A histidine, flanked by nonpolar side chains and acidic ones, sat within the largely helical binding site of the target, a DUF6673 domain-containing protein. The binder was a 71-residue minibinder. All structures and binding outcomes described here came from computation, and none was measured.

Target sequence: MAQPLSCGGGFMRPTEQCRGSTGGPHTRKEDIVMLTVLGKEIDFDVTSPADMQRYLDAEAAMQRAAASLPPDPNPAAMATMEGLRAYQDYLAAQCKLLTDFIDTAFGDGTCNALLGPKTSLSTLLDVMEALHDAISSQGVQYAQRFAAYKPNRATRRKAAK

Starting binder: MSDEERIKRIRQKIAEDLEELKKINPEKYEEVLKKTNELYEEAEKSGKKFSILAMILIWQEFHGMLISILN

A model of the two together, with the target as the first chain:
Amino acid sequence: MAQPLSCGGGFMRPTEQCRGSTGGPHTRKEDIVMLTVLGKEIDFDVTSPADMQRYLDAEAAMQRAAASLPPDPNPAAMATMEGLRAYQDYLAAQCKLLTDFIDTAFGDGTCNALLGPKTSLSTLLDVMEALHDAISSQGVQYAQRFAAYKPNRATRRKAAK
Amino acid sequence: MSDEERIKRIRQKIAEDLEELKKINPEKYEEVLKKTNELYEEAEKSGKKFSILAMILIWQEFHGMLISILN
């Protein structure tokens, strides 16, 4: 009987995590840019150069690794032990690519935090979708804000009023 | 959910994000649309239809382009 370790994730809310200069009093929890994915919060901001660099590097690494994947399994071969073994190798390779991307782009341990220790291709794809839905939403929201600031003359649409 | 259903869903999400980008920044929309279609064409040339992994890689590149409009 294997039981995932159900640690309470709430302990990561201490304010003692002083990472260099304290900006202003505007760094409240509700004001920090986070992705909410499958009920968990991930510290990722599409306007952060460091976060975007990690994401882009992880994507490039994943693209390179994908070029070395074994061929897609032949469905007709699934009736043989050799075909089943090839399918298992293919599944493992895909799961590794996705796990490596997620943990590189969004931080070590992200896959485990979202899915626990057991992974499958189906749940990793669900995580990929949820992460990218959240990124899409964040990116569109910022693009709308920046479009409002583009005119050099009228900035009366400033949301801070 | 089958791979085909997931691929269709991801293509739908890309289309929806493109429609939002079109409203926000039509010039970037044209650029991103063109590159996204090139990615779809390259995936089709690889023989068999999109694998789910190929679709994920396209979606990742699409997000990279979408985010670049923030700079």

That histidine, H132, lay against W59 and H63 of binder helix 3, which supplied most of the nonpolar contacts. Binder helix 1 formed salt bridges to target D126, E129 and D133. Each step mutated the baseline, meaning the best design up to that point.

## Step 1: I24E + I67Q

Binder I24 rested on target A143 and Q144, and binder I67 on target V46, M52 and I135. The model output for I24E + I67Q was impaired binding, so the starting design remained the baseline. The mutant could not be placed reliably. Loss of nonpolar contact was a plausible cause, but neither mutation was isolated.

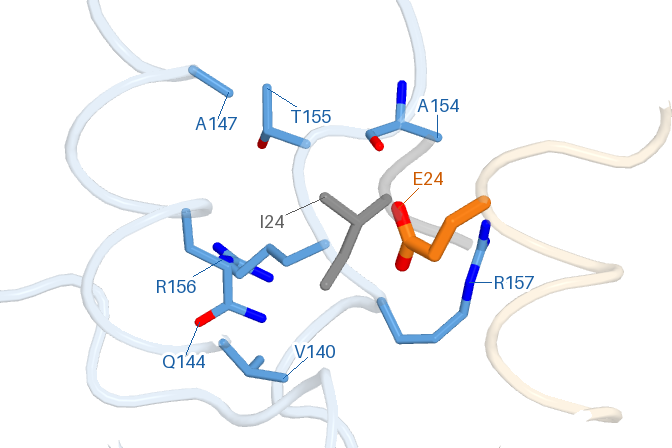
I24E, with the old side chain in gray, the new one in orange, and target residues including V140, Q144 and A147 in blue. In every panel, a dashed line is a polar contact in that particular model; the text follows the consensus of the predictions, so the two can differ.

## Step 2: R6W

Binder R6 formed salt bridges to target D126 and E129, touched L125 and hydrogen-bonded to the S122 backbone. After R6W, the predicted affinity was lower, and arginine stayed. No dependable pose emerged, although tryptophan presumably could not replace a positive charge beside these acids.

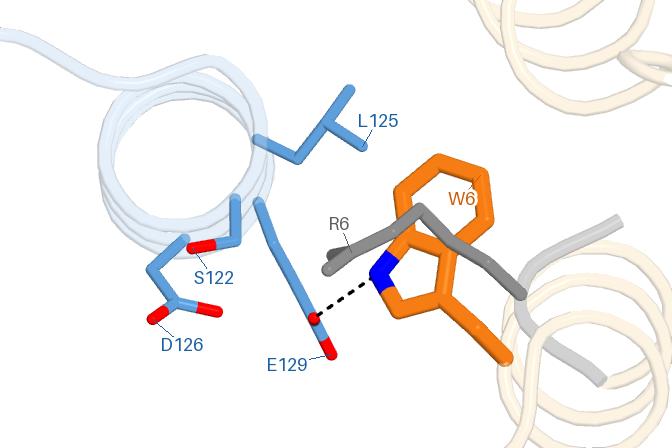
R6W beside target S122, L125, D126 and E129.

## Step 3: Q60V

Binder Q60 lay against target E59, M62, F101 and M128. Computationally, the binder carrying Q60V bound far more favorably than the baseline, and replaced it.

Valine retained the contacts with target E59, M62 and F101. The binder shifted, bringing its L57 to target Q63 and A66 and its H63 to target Y55, while H63 gave up its hydrogen bond to target H132. Burying an amide without polar partners is costly, so a compact nonpolar side chain probably suited this pocket better.

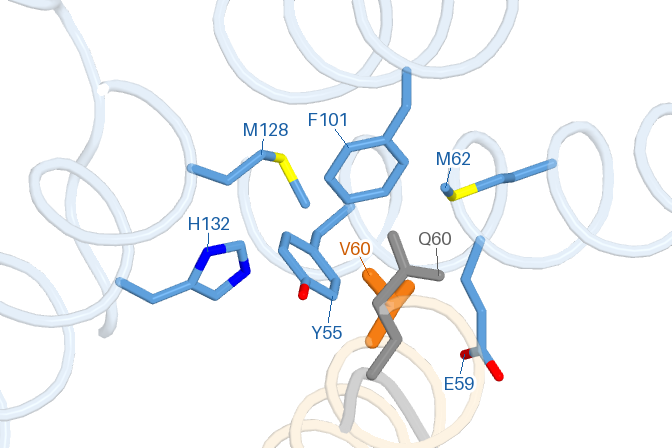
Q60V among target Y55, E59, M62, F101, M128 and H132.

## Step 4: E61R

Binder E61 sat close to another negative charge, target E59. With E61R, the modelled association seemed to hold steady, and the baseline was retained. Arginine formed a salt bridge with that glutamate, but the cost of shedding water may have offset the attraction.

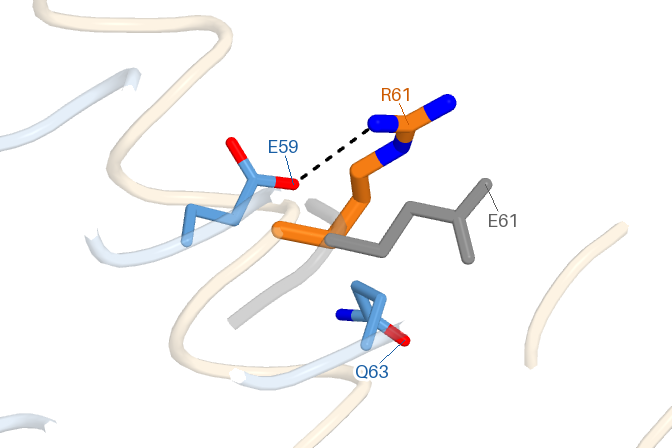
E61R beside target E59 and Q63.

## Step 5: E61M

E61M put an uncharged side chain in place of the same binder glutamate next to target E59. The substitution was predicted to be roughly neutral for affinity and was not kept. Methionine touched target E59 and Q63, while the binder L57 backbone lost its hydrogen bond to Q63. The original repulsion apparently cost little.

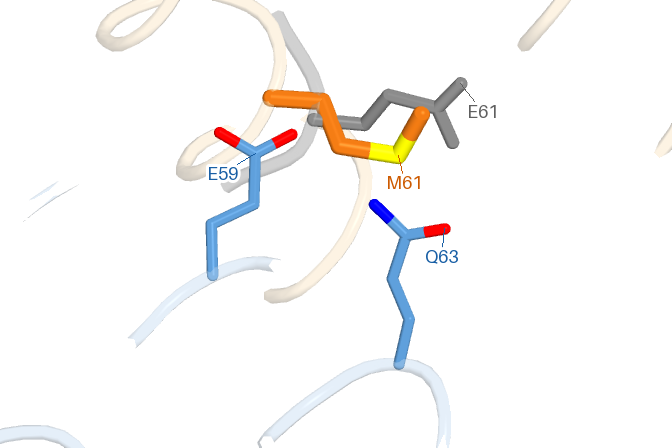
E61M beside target E59 and Q63.

## Step 6: A15I + K23Y + I24R

Of these binder positions, only I24 had a steady partner, target A143. The model output for A15I + K23Y + I24R was severely impaired binding, and all three were discarded. The binder moved, and its R24 only grazed target G139, V140, A143 and N152. Arginine may have suited this mostly nonpolar patch poorly, though the other mutations could have disturbed helix 1.

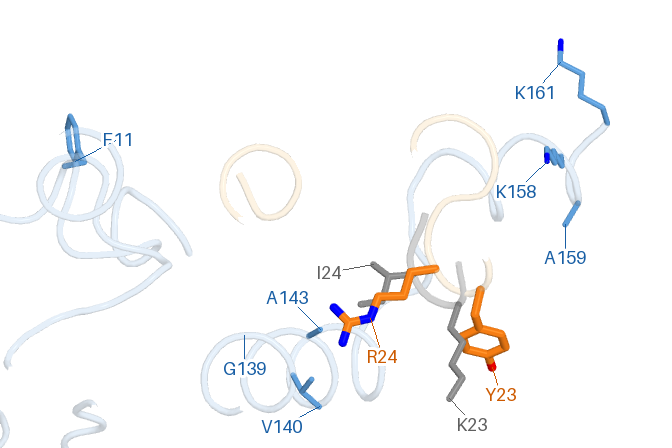
I24R and K23Y with target residues including G139, V140 and A143.

## Step 7: D17N + L53F + I67T

Binder D17 hydrogen-bonded to target S136, L53 touched target L97, and I67 met target M52, Y55 and L56. After D17N + L53F + I67T, the computed affinity was much lower, and the baseline stood.

In a shifted pose, N17 scarcely reached target S136, F53 lay on target Q94 and L98, and T67 kept only target M52. Disturbed packing at both ends of helix 3 was a likely cause, although the blame could not be divided.

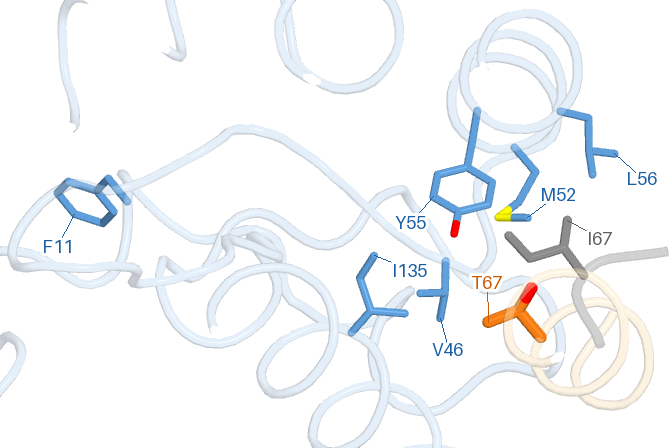
I67T with target residues including M52, Y55 and L56.

## Step 8: N25D + I67M

Binder N25 lay in a loop with no lasting target contact, while I67 rested on target M52, Y55 and L56. Computationally, the binder carrying N25D + I67M compared favorably with the baseline, and both mutations were carried forward.

M67 reached target F44 and I135 as well as M52 and Y55, whereas binder D25 still had no steady partner. The longer, flexible methionine probably filled this hydrophobic pocket better, although an effect of the loop mutation could not be excluded.

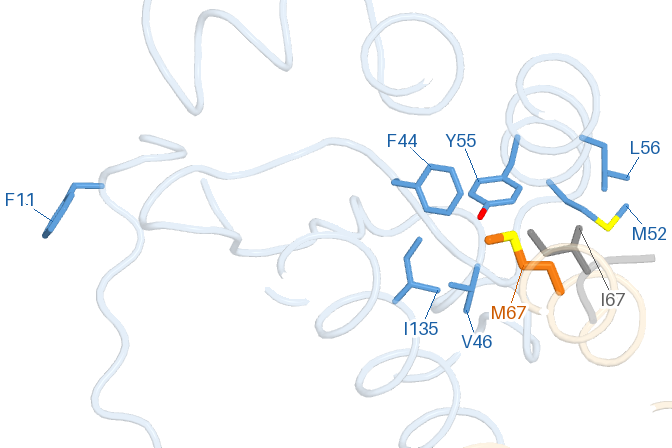
I67M with target residues including F44, M52, Y55 and I135.

## Step 9: W59E

Binder W59 covered target M128, E129 and H132. With W59E, the predicted association deteriorated sharply, and the baseline was unchanged. The new glutamate found no stable contact, the pose shifted, and binder V60 lost target M62. In these surroundings, the large ring had apparently helped to seat helix 3.

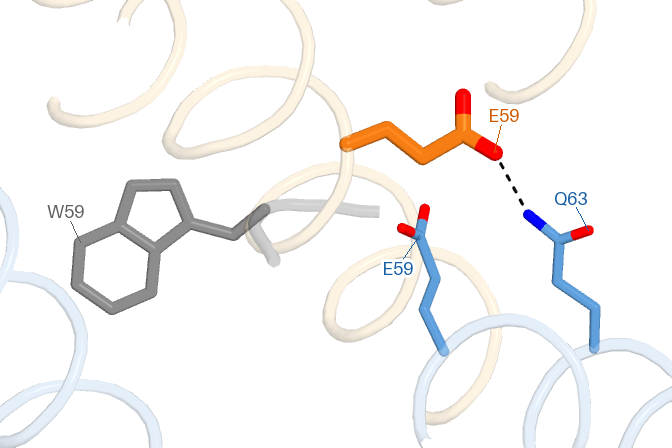
W59E with target E59 and Q63, the old binder superimposed on the new pose.

## Step 10: L53D + V60L

Binder L53 touched target L97, and V60 sat among target Y55, E59, M62 and F101. The L53D + V60L pair greatly reduced the predicted affinity and was dropped.

D53 hydrogen-bonded to target Y90 and Q94 but approached the like charge of target D72. L60 reached target M128 and H132 in place of Y55 and E59. Either an acid in a nonpolar position or extra bulk in the central pocket could have been responsible.

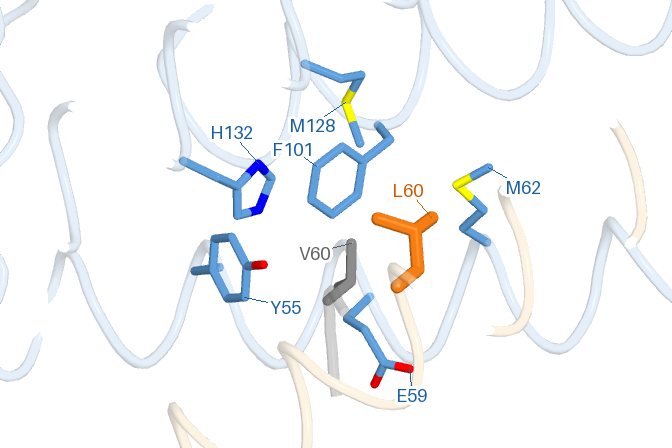
V60L among target Y55, E59, M62, F101, M128 and H132.

## Step 11: E61K + G64W + M67W

Binder E61 lay against target E59, G64 skimmed target Y55 and L56, and M67 nestled among target F44, M52, Y55 and I135. For E61K + G64W + M67W, the model returned greatly impaired binding, and none was kept.

The binder adopted a different pose, with K61 on target H132, I135 and S136, W64 on target S136, and W67 lacking a steady partner. The tryptophans were perhaps too bulky for the original arrangement.

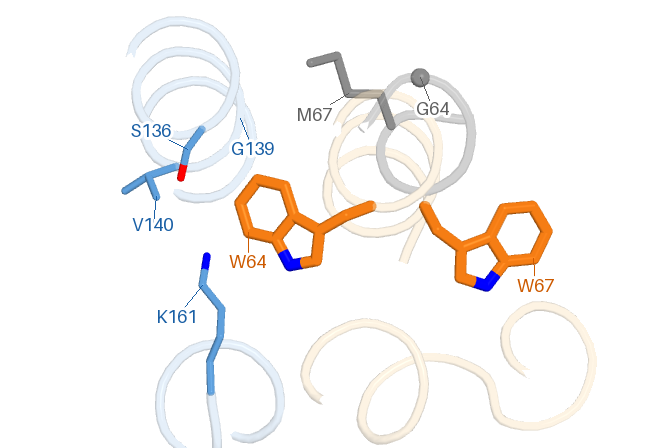
M67W and G64W with target S136, G139, V140 and K161, the old binder superimposed on the new pose.

## Step 12: I52M + L53A

Binder I52 and L53 touched target L125 and L97, respectively. After I52M + L53A, the expected affinity was far lower, so the baseline stayed. The new methionine still met target L125, but alanine lost target L97 and only brushed L69, Y90 and Q94. Shortening the leucine seemed the likelier cause, although it was not tested alone.

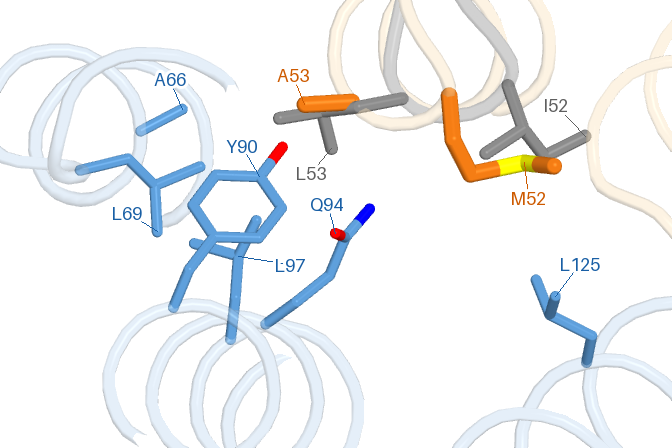
L53A and I52M with target residues including L69, Y90, Q94, L97 and L125.

## Step 13: E61R

E61R was tried again, now alongside D25 and M67, with binder E61 still against target E59. Computationally, the mutant bound comparably to the baseline and was set aside. The salt bridge formed again, suggesting that an attractive contact need not bring a net gain.

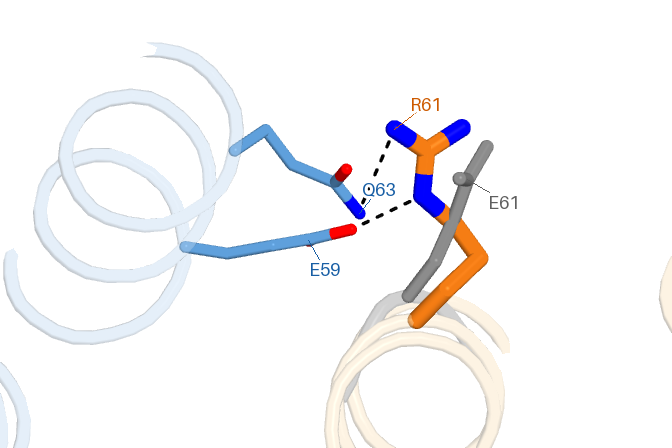
E61R with target E59 and Q63.

## Step 14: R9E + L57V + E61K

Binder R9 formed a salt bridge to target E129, L57 lay on target M62 and A66, and E61 adjoined target E59. With R9E + L57V + E61K, the modelled association weakened greatly, and the set was rejected.

E9 now faced a like charge, and V57 hardly reached its former partners. K61 paired with target E59 and hydrogen-bonded to Q63. Since position 61 had tolerated a positive charge, the other two mutations were the stronger suspects.

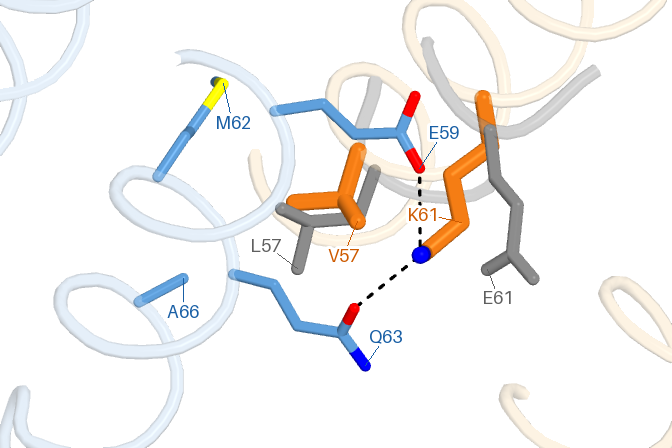
E61K and L57V beside target E59, M62, Q63 and A66.

## Step 15: E20S + L70K

Binder E20 touched target V140, and L70 touched target V46. The E20S + L70K pair was about neutral for predicted affinity and was not adopted. S20 made only glancing contact with target V140, K70 had no regular partner, and binder N71 lost target V46 and T47. These peripheral contacts probably contributed little.

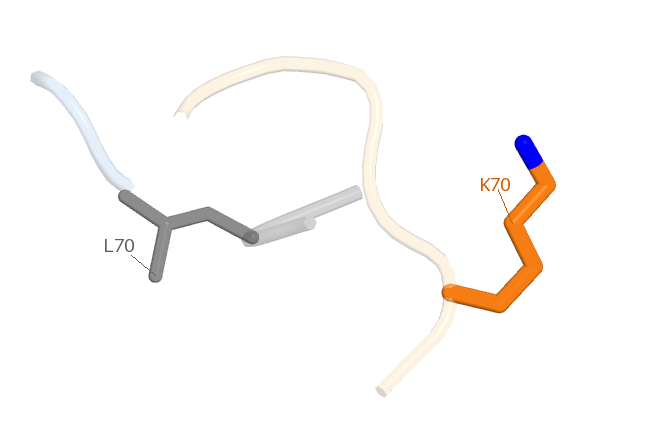
L70K, the old binder superimposed on the new pose, with no target residue near enough to draw.

## Step 16: L53I + V60T + M67K

Binder L53 met target L97, V60 occupied the pocket at target F101, and M67 the pocket at target F44. The model output for L53I + V60T + M67K was much poorer binding, and the baseline remained.

In the shifted pose, I53 and K67 had no persistent contacts, and T60 only grazed target H132. Burying a hydroxyl and a charge was probably unfavorable, and the altered branching at position 53 may have added to the loss.

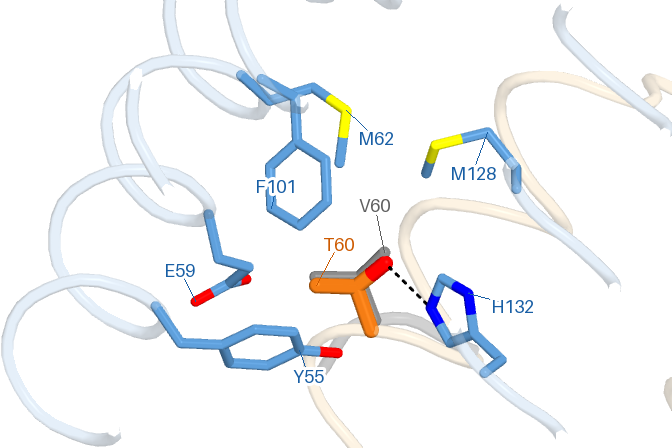
V60T with target Y55, E59, M62, F101, M128 and H132.

## Step 17: L70Y

Binder L70 rested on target V46. After L70Y, the computed affinity was about the same, and leucine stayed. Tyrosine kept that contact and added target G139, suggesting that this edge offered room for a ring but little reward.

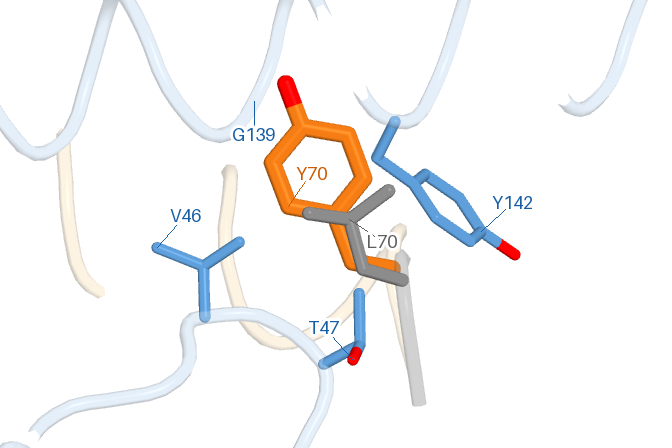
L70Y beside target V46, T47, G139 and Y142.

## Step 18: W59E + H63L + I69A

Binder W59 covered target M128, E129 and H132, H63 touched target Y55 and H132, and I69 had no steady partner. Computationally, the binder carrying W59E + H63L + I69A bound more favorably than the baseline, and all three mutations were kept.

Binder E59 now hydrogen-bonded to target H132, while L63 lay against target H132 and I135. Binder A69 remained without steady contact, and R6 and K13 lost their salt bridges to target E129. Because W59E alone had fared badly on the same baseline, its effect evidently depended on its companions. Leucine may have held the helix where glutamate could reach the histidine, but H63L was never separated from I69A.

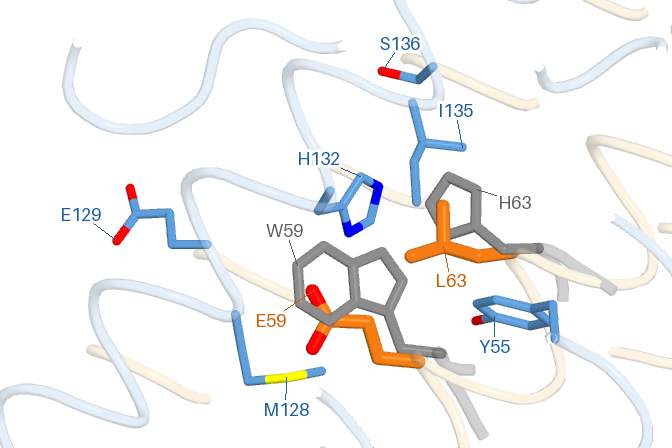
H63L and W59E among target Y55, M128, E129, H132, I135 and S136.

## The resulting design

The best design came from step 18 and carried N25D + W59E + Q60V + H63L + I67M + I69A. It was predicted to bind far better than the start, with a confidently modelled interface.

Final binder: MSDEERIKRIRQKIAEDLEELKKIDPEKYEEVLKKTNELYEEAEKSGKKFSILAMILIEVEFLGMLMSALN

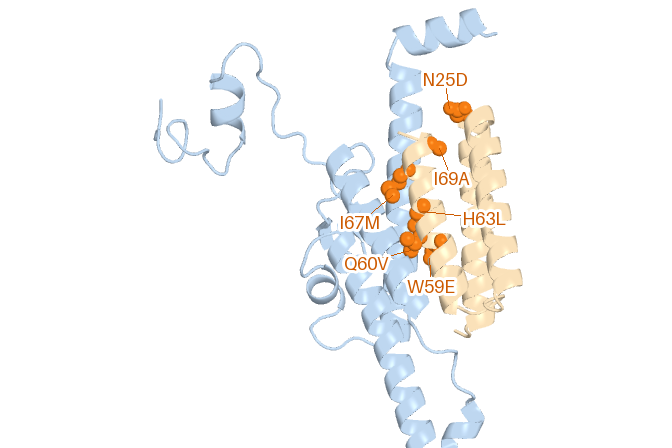
The final complex, with the target in pale blue, the binder in pale orange and the side chains that differ from the start as orange spheres.

## What the target wanted

The predictions favored a nonpolar stripe along binder helix 3. The clearest evidence was for a compact valine at position 60, against target Y55 and F101. Combined mutations supported methionine at 67, reaching target F44 and I135, and leucines at 53 and 57, facing target L97 and M62. Around target H132, they favored glutamate at 59 with leucine at 63, a pairing tested only alongside I69A.

On helix 1, the favored designs retained R6, R9 and K13 opposite target D126, E129 and D133. Binder positions 20, 61 and 70 appeared tolerant but offered no gain. The predictions argued against W59E alone and against tryptophan at 6. With less certainty about individual causes, they also disfavored an acid at 9 or 53, charge at 24, shorter side chains at 53 and 57, paired tryptophans at 64 and 67, and polar side chains at 60 and 67.